Designing a minibinder against arsenate reductase

The target was arsenate reductase: MTDNIRIFHNPRCSKSRQTLALIEESGVEPTVIKYLETPPTPEELRDLLTKLDMPARDLLRKGEDAYKENNLSDPQLSDDALIEAMVKFPKLIERPIVAKGDKAIIGRPPERVNTLL

The starting binder was: PPPPGLSPLGRIEWYARNGISAPIEAALIREEDALIREIRRRYPGDAVMIEREEDALEAIFEPFFDALDQ

This is the structural model for those sequences.
């Protein structure tokens, strides 16, 4: 059984839409997770960050009101604090995240997803 | 449903006057995707310009999508 592809999708984001289209055009039917409606748990985010091979700070959308209002630029904040912020304010999460097995990418540009196909 | 013959803006205005946000979201997506296709036609094979122009377009559209949550 091949590893399922999961896409953490925001239909309002053009890069998320283009990434999903590339997956579908390859003949794969991914599991689509609308993370703004069903936010990931802290454990799911930790798992995604491991697969992305990046610290929590690199996943943050810094232009969001929640980023400024919660002073997330503070370098003293732990990864766990940033993860909790992303769970509480899922718009903070950079998108789309595409995961397959032990690997994940951010589809920016969308063509990066081709490394998982 | 909106009357036939309305422009894309006219359809958006009709939905807004009638308090129907889902068709507005769909219209915004269609318009953004049309502009993305135009960018790619204008800069064929230029991945750097395509990414730059599409990032700028994303920034232009985001506040319109955000307004739907009001």
């Amino acid at each position: 059984m091949t590893d399922n592809i999961r896409i953490f999708h925001n239909p309002r984001c053009s890069k998320s839409r283009q990434t999903l289209a590339l997956i579908e055009e390859s003949g794969v039917e991914p599991t689509v997770i609308k993370y703004l409606e069903t936010p990931p748990t802290p454990e799911e985010l930790r798992d995604l960050l491991t697969k992305l091979d990046m610290p929590a700070r690199d996943l943050l959308r810094k232009g969001e009101d929640a980023y400024k209002e919660n002073n997330l630029s503070d370098p003293q904040l732990s990864d766990d604090a940033l993860i909790e912020a992303m769970v509480k304010f899922p718009k903070l999460i950079e998108r789309p995240i595409v995961a397959k097995g032990d690997k994940a990418i951010i589809g920016r540009p969308p063509e990066r997803v081709n490394t998982l196909l | 449903p909106p009357p036939p013959g309305l422009s894309p803006l006219g359809r958006i205005e009709w939905y807004a006057r009638n308090g129907i946000s889902a068709p507005i979201e769909a219209a915004l997506i269609r318009e953004e995707d049309a502009l993305i296709r135009e960018i790619r036609r204008r800069y064929p094979g230029d991945a750097v310009m395509i990414e730059r122009e599409e990032d700028a377009l994303e920034a232009i559209f985001e506040p319109f999508f955000d307004a739907l949550d009001q």

Every structure and every effect on binding described here was predicted by computation, and none was measured.

We began with Glu54→Met and Asp55→Asn in the binder's second helix. There was reason to expect binding neither stronger nor weaker than that of the starting sequence, our reference. Glu54 had only grazed target Lys15 and Gln18, whereas Met54 rested against Gln18. Asn55 replaced a salt bridge to target Lys15 with a hydrogen bond, which may have been an adequate substitute. Neither swap was kept.

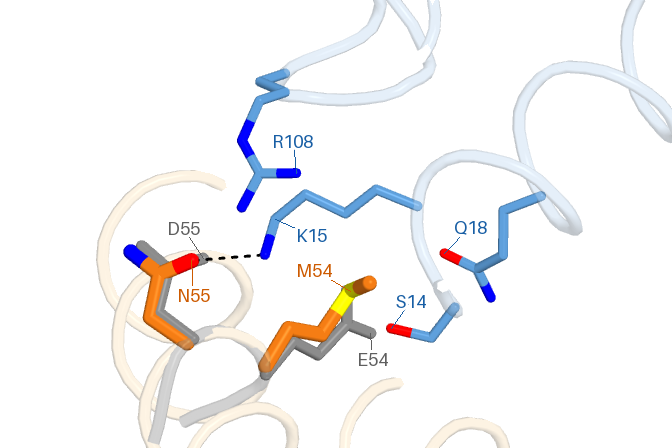
Glu54→Met and Asp55→Asn, with old side chains in gray, new ones in orange, and target Ser14, Lys15, Gln18 and Arg108 in blue. Throughout, dashed lines are the polar contacts of just the one model drawn; the description keeps to bonds found in a majority of the models.

Next came Tyr15→Glu in the first helix and Pro44→Arg in a loop. If tested, this design was expected to come out ahead of the reference. Neither position made lasting contact with the target before or after, so the contacts did not explain the gain. Both swaps were carried forward into a new reference.

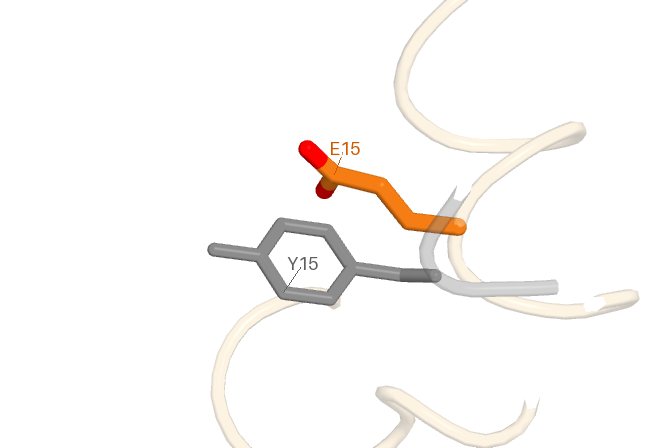
Tyr15→Glu, with the old binder laid onto the new pose and no target residue near enough to draw.

Introducing Asp33→Glu in the first helix and Glu58→Arg in the second lowered predicted affinity sharply. Glu33 preserved the salt bridge to target Arg17. Glu58, however, had paired with target Lys15, Arg95 and Arg108, and Arg58 instead put a positive charge near target Arg61. The binder moved, and its Arg40, Asp55 and Glu62 lost salt bridges too. Reversing a charge that faced such a positive patch seemed the likelier cause, and we kept the reference.

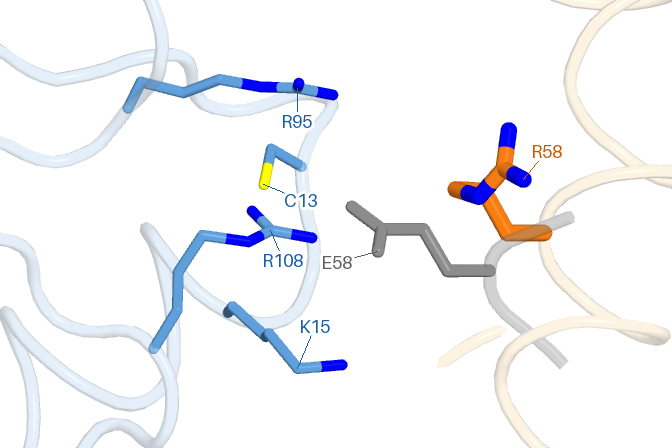
Glu58→Arg, with target Cys13, Lys15, Arg95 and Arg108.

With Glu54→Asn and Glu58→Gln, there was reason to expect much weaker binding. Asn54 lost the hydrogen bond to target Gln18, and Gln58 lay against target Cys13 without the old salt bridges. Binder Glu51 gained a bridge to target Lys15, but binder Glu62 and Asp66 lost theirs. Glutamine is close to glutamate in size, which suggested that position 58 needed the charge itself, though the accompanying swap could have contributed. Both were dropped.

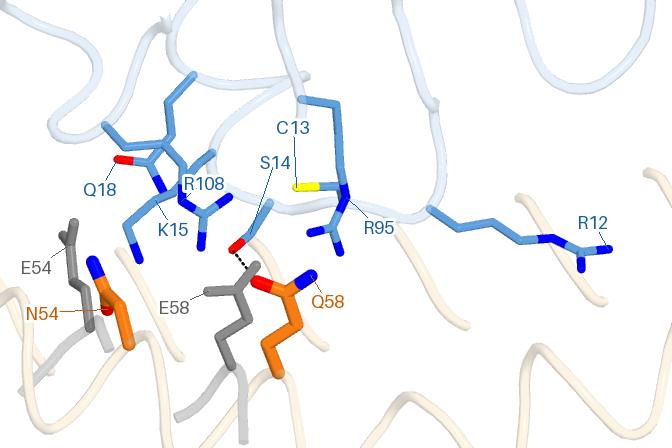
Glu58→Gln and Glu54→Asn, with target residues including Cys13, Lys15, Gln18, Arg95 and Arg108.

A design with Glu62→Asp and Leu68→Phe, farther along the second helix, was expected to test far behind the reference. Asp62 still bridged to target Arg61, and Phe68 leaned on target Arg12, which leucine had only brushed. But binder Phe65 lost its backbone hydrogen bond to that arginine, and binder Asp66 came near the similarly charged target Glu64. A shorter acid or a bulkier ring may have disturbed the local fit, and neither was retained.

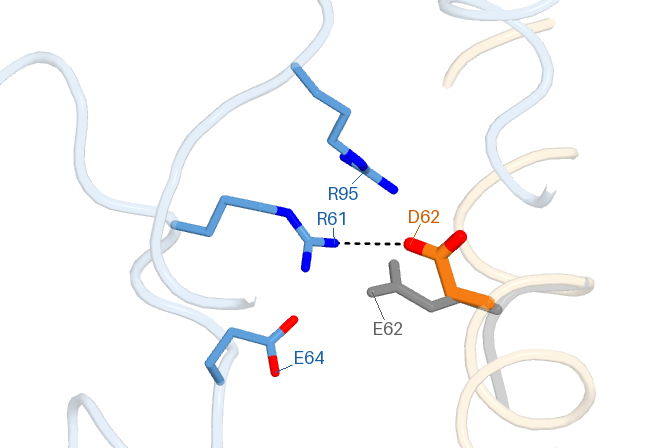
Glu62→Asp, with target Arg61, Glu64 and Arg95.

Putting Glu32→Tyr into the first helix and Glu51→His into the second greatly reduced computed affinity. Tyr32 stayed against target Ser14 but gave up the salt bridge to target Arg17, while His51 made fuller contact with target Pro109. Binder Ile29 also came away from that arginine, and other salt bridges were reshuffled. Losing an acid beside target Arg17 was a plausible cause, though not an isolated one. The reference stood.

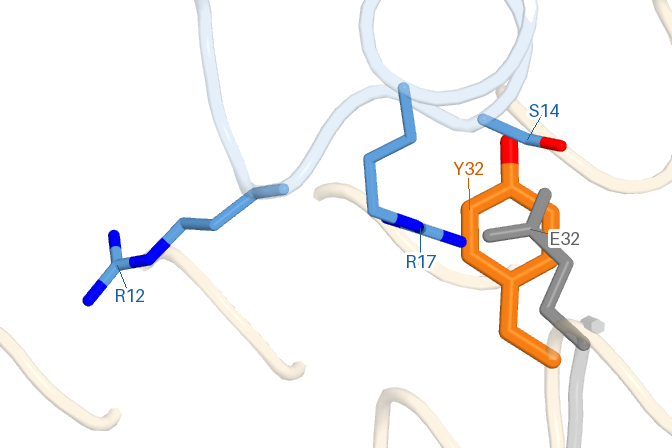
Glu32→Tyr, with target Arg12, Ser14 and Arg17.

For Asn18→Arg in the first helix, with Glu54→Met and Phe64→Lys in the second, there was reason to expect stronger binding. Met54 traded a hydrogen bond to target Gln18 for close packing against it. Position 64 stayed clear of the target, and Arg18, unlike the asparagine, approached target Arg12, normally an unfavorable meeting of charges. Since Met54 had also appeared in a design with no gain, the contacts offered no clear explanation. All three swaps entered the new reference.

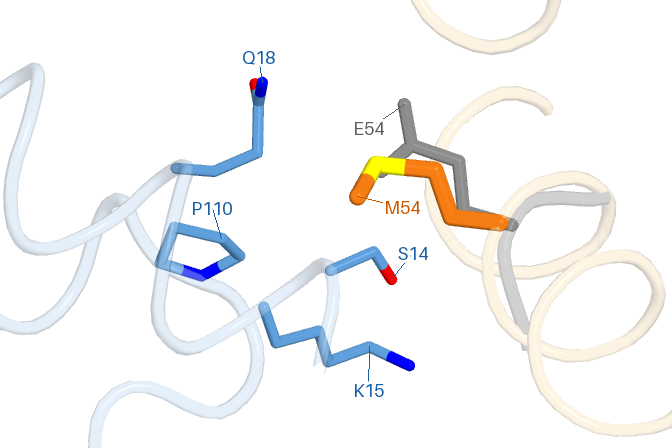
Glu54→Met, with target Ser14, Lys15, Gln18 and Pro110.

If tested, Gly19→Ala in the first helix together with Asp55→Asn was expected to come out about level with this reference. Position 19 made no lasting contact either way. Asn55 again turned the salt bridge to target Lys15 into a hydrogen bond, supporting the idea that a neutral polar partner sufficed there. We carried neither forward.

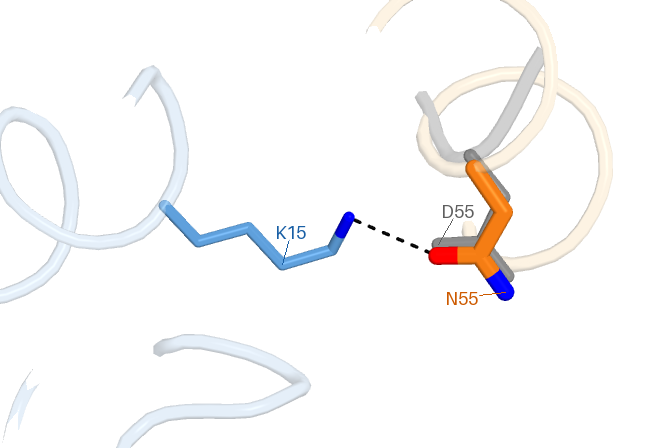
Asp55→Asn, with target Lys15.

Introducing Arg18→Glu and Arg40→Leu in the first helix, with Asp69→Leu in the second, cut predicted affinity steeply. Glu18 removed the positive charge near target Arg12. But Leu40 could neither hydrogen-bond to target Gln18 nor pair with target Glu111 as arginine had, and Leu69 lost the salt bridge to target Arg12. New contacts from binder Pro8, Ile12 and Glu15 apparently could not compensate, and the design was set aside.

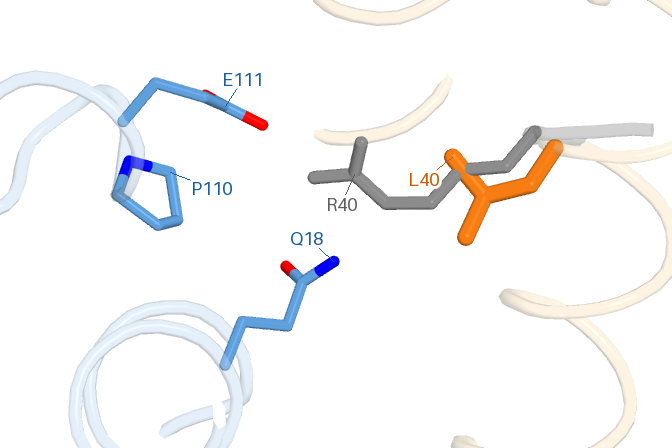
Arg40→Leu, with target Gln18, Pro110 and Glu111.

Gly19→Ala then returned with Phe61→Tyr in the second helix, and there was reason to expect little change in binding. Neither position engaged the target consistently, before or after, so the added methyl and hydroxyl groups presumably had little to act on. The reference was unchanged.

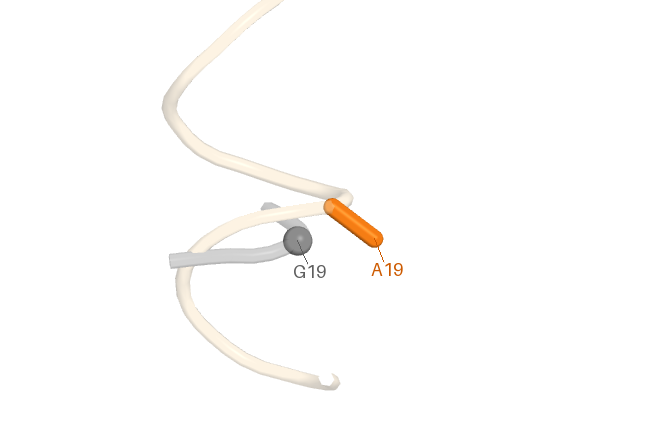
Gly19→Ala, with no target residue near enough to draw.

The design with Glu58→Lys and Phe65→Met, both in the second helix, was predicted to fall far behind the reference. Lys58 found no stable partner where glutamate had bridged to target Lys15, Arg95 and Arg108. Met65 still lay against target Arg12 but lacked the backbone hydrogen bond, and binder Asp55 and Glu62 lost salt bridges. We discarded the pair. Arginine, glutamine and lysine at position 58 had now each accompanied a large loss, pointing to a need for negative charge.

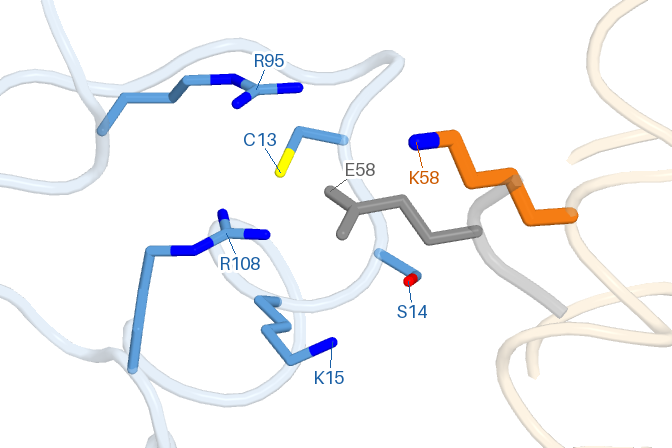
Glu58→Lys, with target Cys13, Ser14, Lys15, Arg95 and Arg108.

Bringing Glu25→Arg and Glu32→Ile into the first helix, along with Phe65→His, lowered modelled affinity severely. In the reference, Glu25 had bridged to target Arg12 and Glu32 to target Arg17, while Phe65 also held Arg12. The variant could not be placed reliably on the target, so its contacts were unknown. Stripping acidic partners from those arginines was only a possible explanation, and the swaps were not kept.

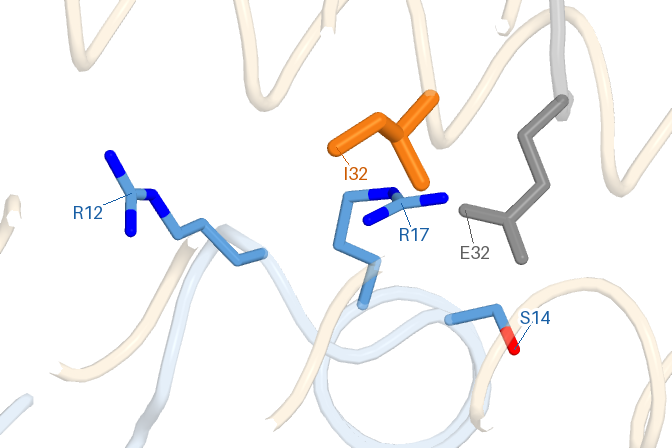
Glu32→Ile, with the variant laid onto the earlier design's pose beside target Arg12, Ser14 and Arg17.

With Ile12→Ala in the first helix and Phe61→Tyr, there was reason to expect binding about as strong as before. Neither the old nor the new side chains held on to the target, which probably explained why trimming one and enlarging the other mattered so little. We stayed with the reference.

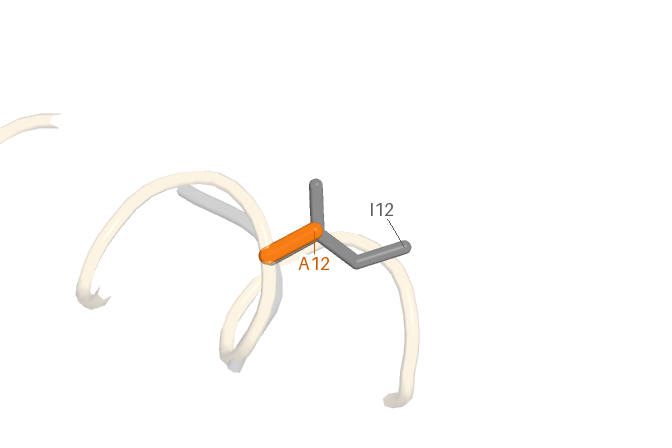
Ile12→Ala, with no target residue close enough to show.

In a test, Arg40→Thr with Glu62→Ser was expected to trail the reference by a wide margin. Arg40 had reached target Gln18 and Glu111, and Glu62 had paired with target Arg61 and Arg95 despite lying near target Glu64. The short, neutral replacements kept none of this. The binder settled differently, and its Glu58 and Asp66 lost bridges to target Lys15 and Lys91, respectively. Polarity without reach or charge seemed insufficient at one or both sites, and the design was dropped.

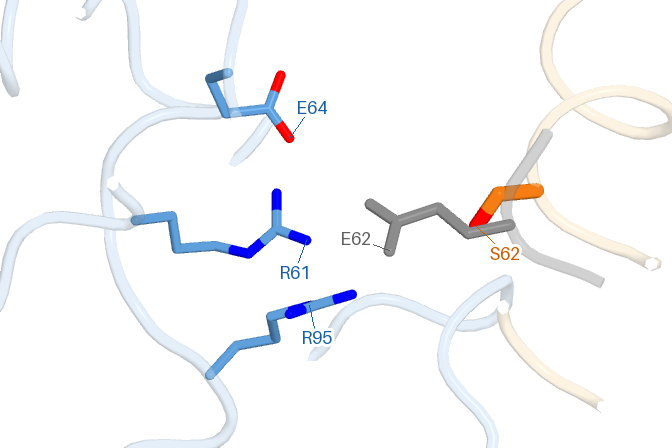
Glu62→Ser, with target Arg61, Glu64 and Arg95.

Introducing Ile36→Gln in the first helix, with Asp55→Tyr and Asp66→Tyr in the second, greatly lowered predicted affinity. Gln36 sat more snugly against target Gln18 than isoleucine had. The tyrosines, however, made no lasting contact where Asp55 had paired with target Lys15 and Asp66 with target Lys91, and binder Glu58 lost its bridge to target Arg95. Unlike asparagine, tyrosine at position 55 offered the lysine no substitute bond, which may have been part of the cost. None was retained.

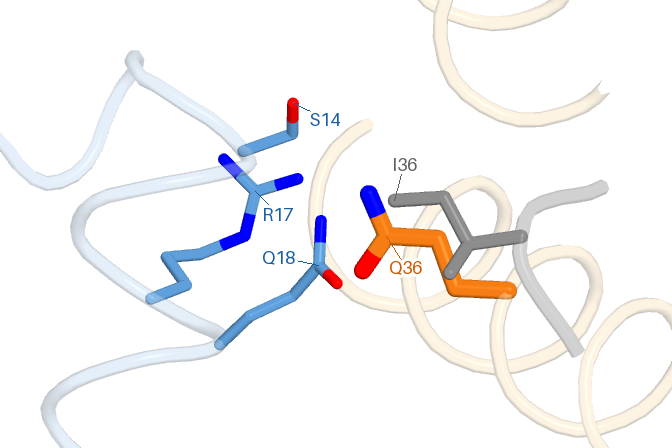
Ile36→Gln, with target Ser14, Arg17 and Gln18.

For Glu25→Asp, Arg40→Leu and Glu51→Gln together, there was reason to expect weaker binding. Asp25 kept the salt bridge to target Arg12 but no longer nestled against it. Leu40 again gave up the polar links to target Gln18 and Glu111, and Gln51 only skimmed target Pro109. The binder changed position, and a new bridge from its Arg18 to target Glu24 apparently did not make up the difference. The reference remained.

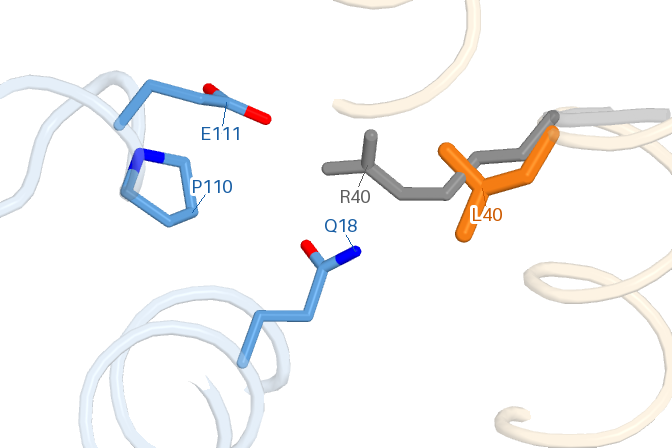
Arg40→Leu, with target Gln18, Pro110 and Glu111.

If tested, Asp33→Asn with Glu51→Gln was expected to come out far behind the reference. Asn33 lost the salt bridge to target Arg17, merely brushing it and target Ala21, while Gln51 loosened the contact with target Pro109. Each swap removed a charge while nearly preserving shape. The lost bridge was the more obvious suspect, but the two effects could not be separated, and neither swap was kept.

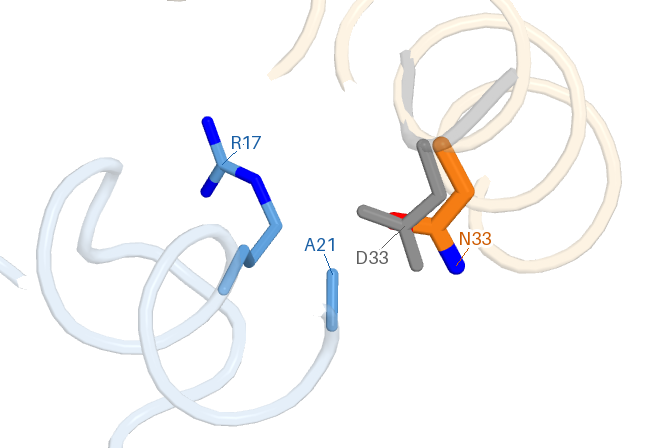
Asp33→Asn, with the old binder laid onto the new pose beside target Arg17 and Ala21.

The best design overall therefore carried Tyr15→Glu, Asn18→Arg, Pro44→Arg, Glu54→Met and Phe64→Lys. It was predicted to bind far better than the start, with a confidently modelled interface.

Its sequence was: PPPPGLSPLGRIEWEARRGISAPIEAALIREEDALIREIRRRYRGDAVMIEREMDALEAIFEPKFDALDQ

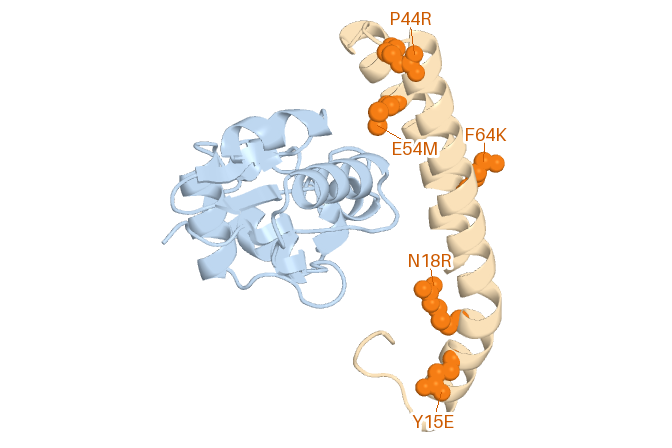
The whole final complex, with the target in pale blue, the binder in pale orange and side chains that differ from the start as orange spheres.

So what did this target want? The predictions favored two helices presenting acids to a largely positive surface. On the binder's first helix, Glu25 met target Arg12, while Glu32 and Asp33 met target Arg17. On the second, Glu58 paired with target Lys15, Arg95 and Arg108, Glu62 with target Arg61 and Arg95, Asp66 with target Lys91, and Asp69 with target Arg12. Binder position 40 differed, favoring a long positive side chain that reached target Gln18 and Glu111.

Around those charges, binder Ile29, Met54 and Phe65 laid nonpolar side chains against target Arg17, Gln18 and Arg12, respectively, and binder Glu51 rested on target Pro109. Position 55 accepted either aspartate or asparagine, and positions 12, 19 and 61 tolerated the swaps tried. The gains came from grouped swaps, mostly outside the interface, so no single one earned the credit. The clearer lesson was what to avoid: the predictions went against designs that neutralized or reversed the acids facing the target's arginines, especially Glu58, and against those that shortened Glu62 or replaced Arg40 or Phe65.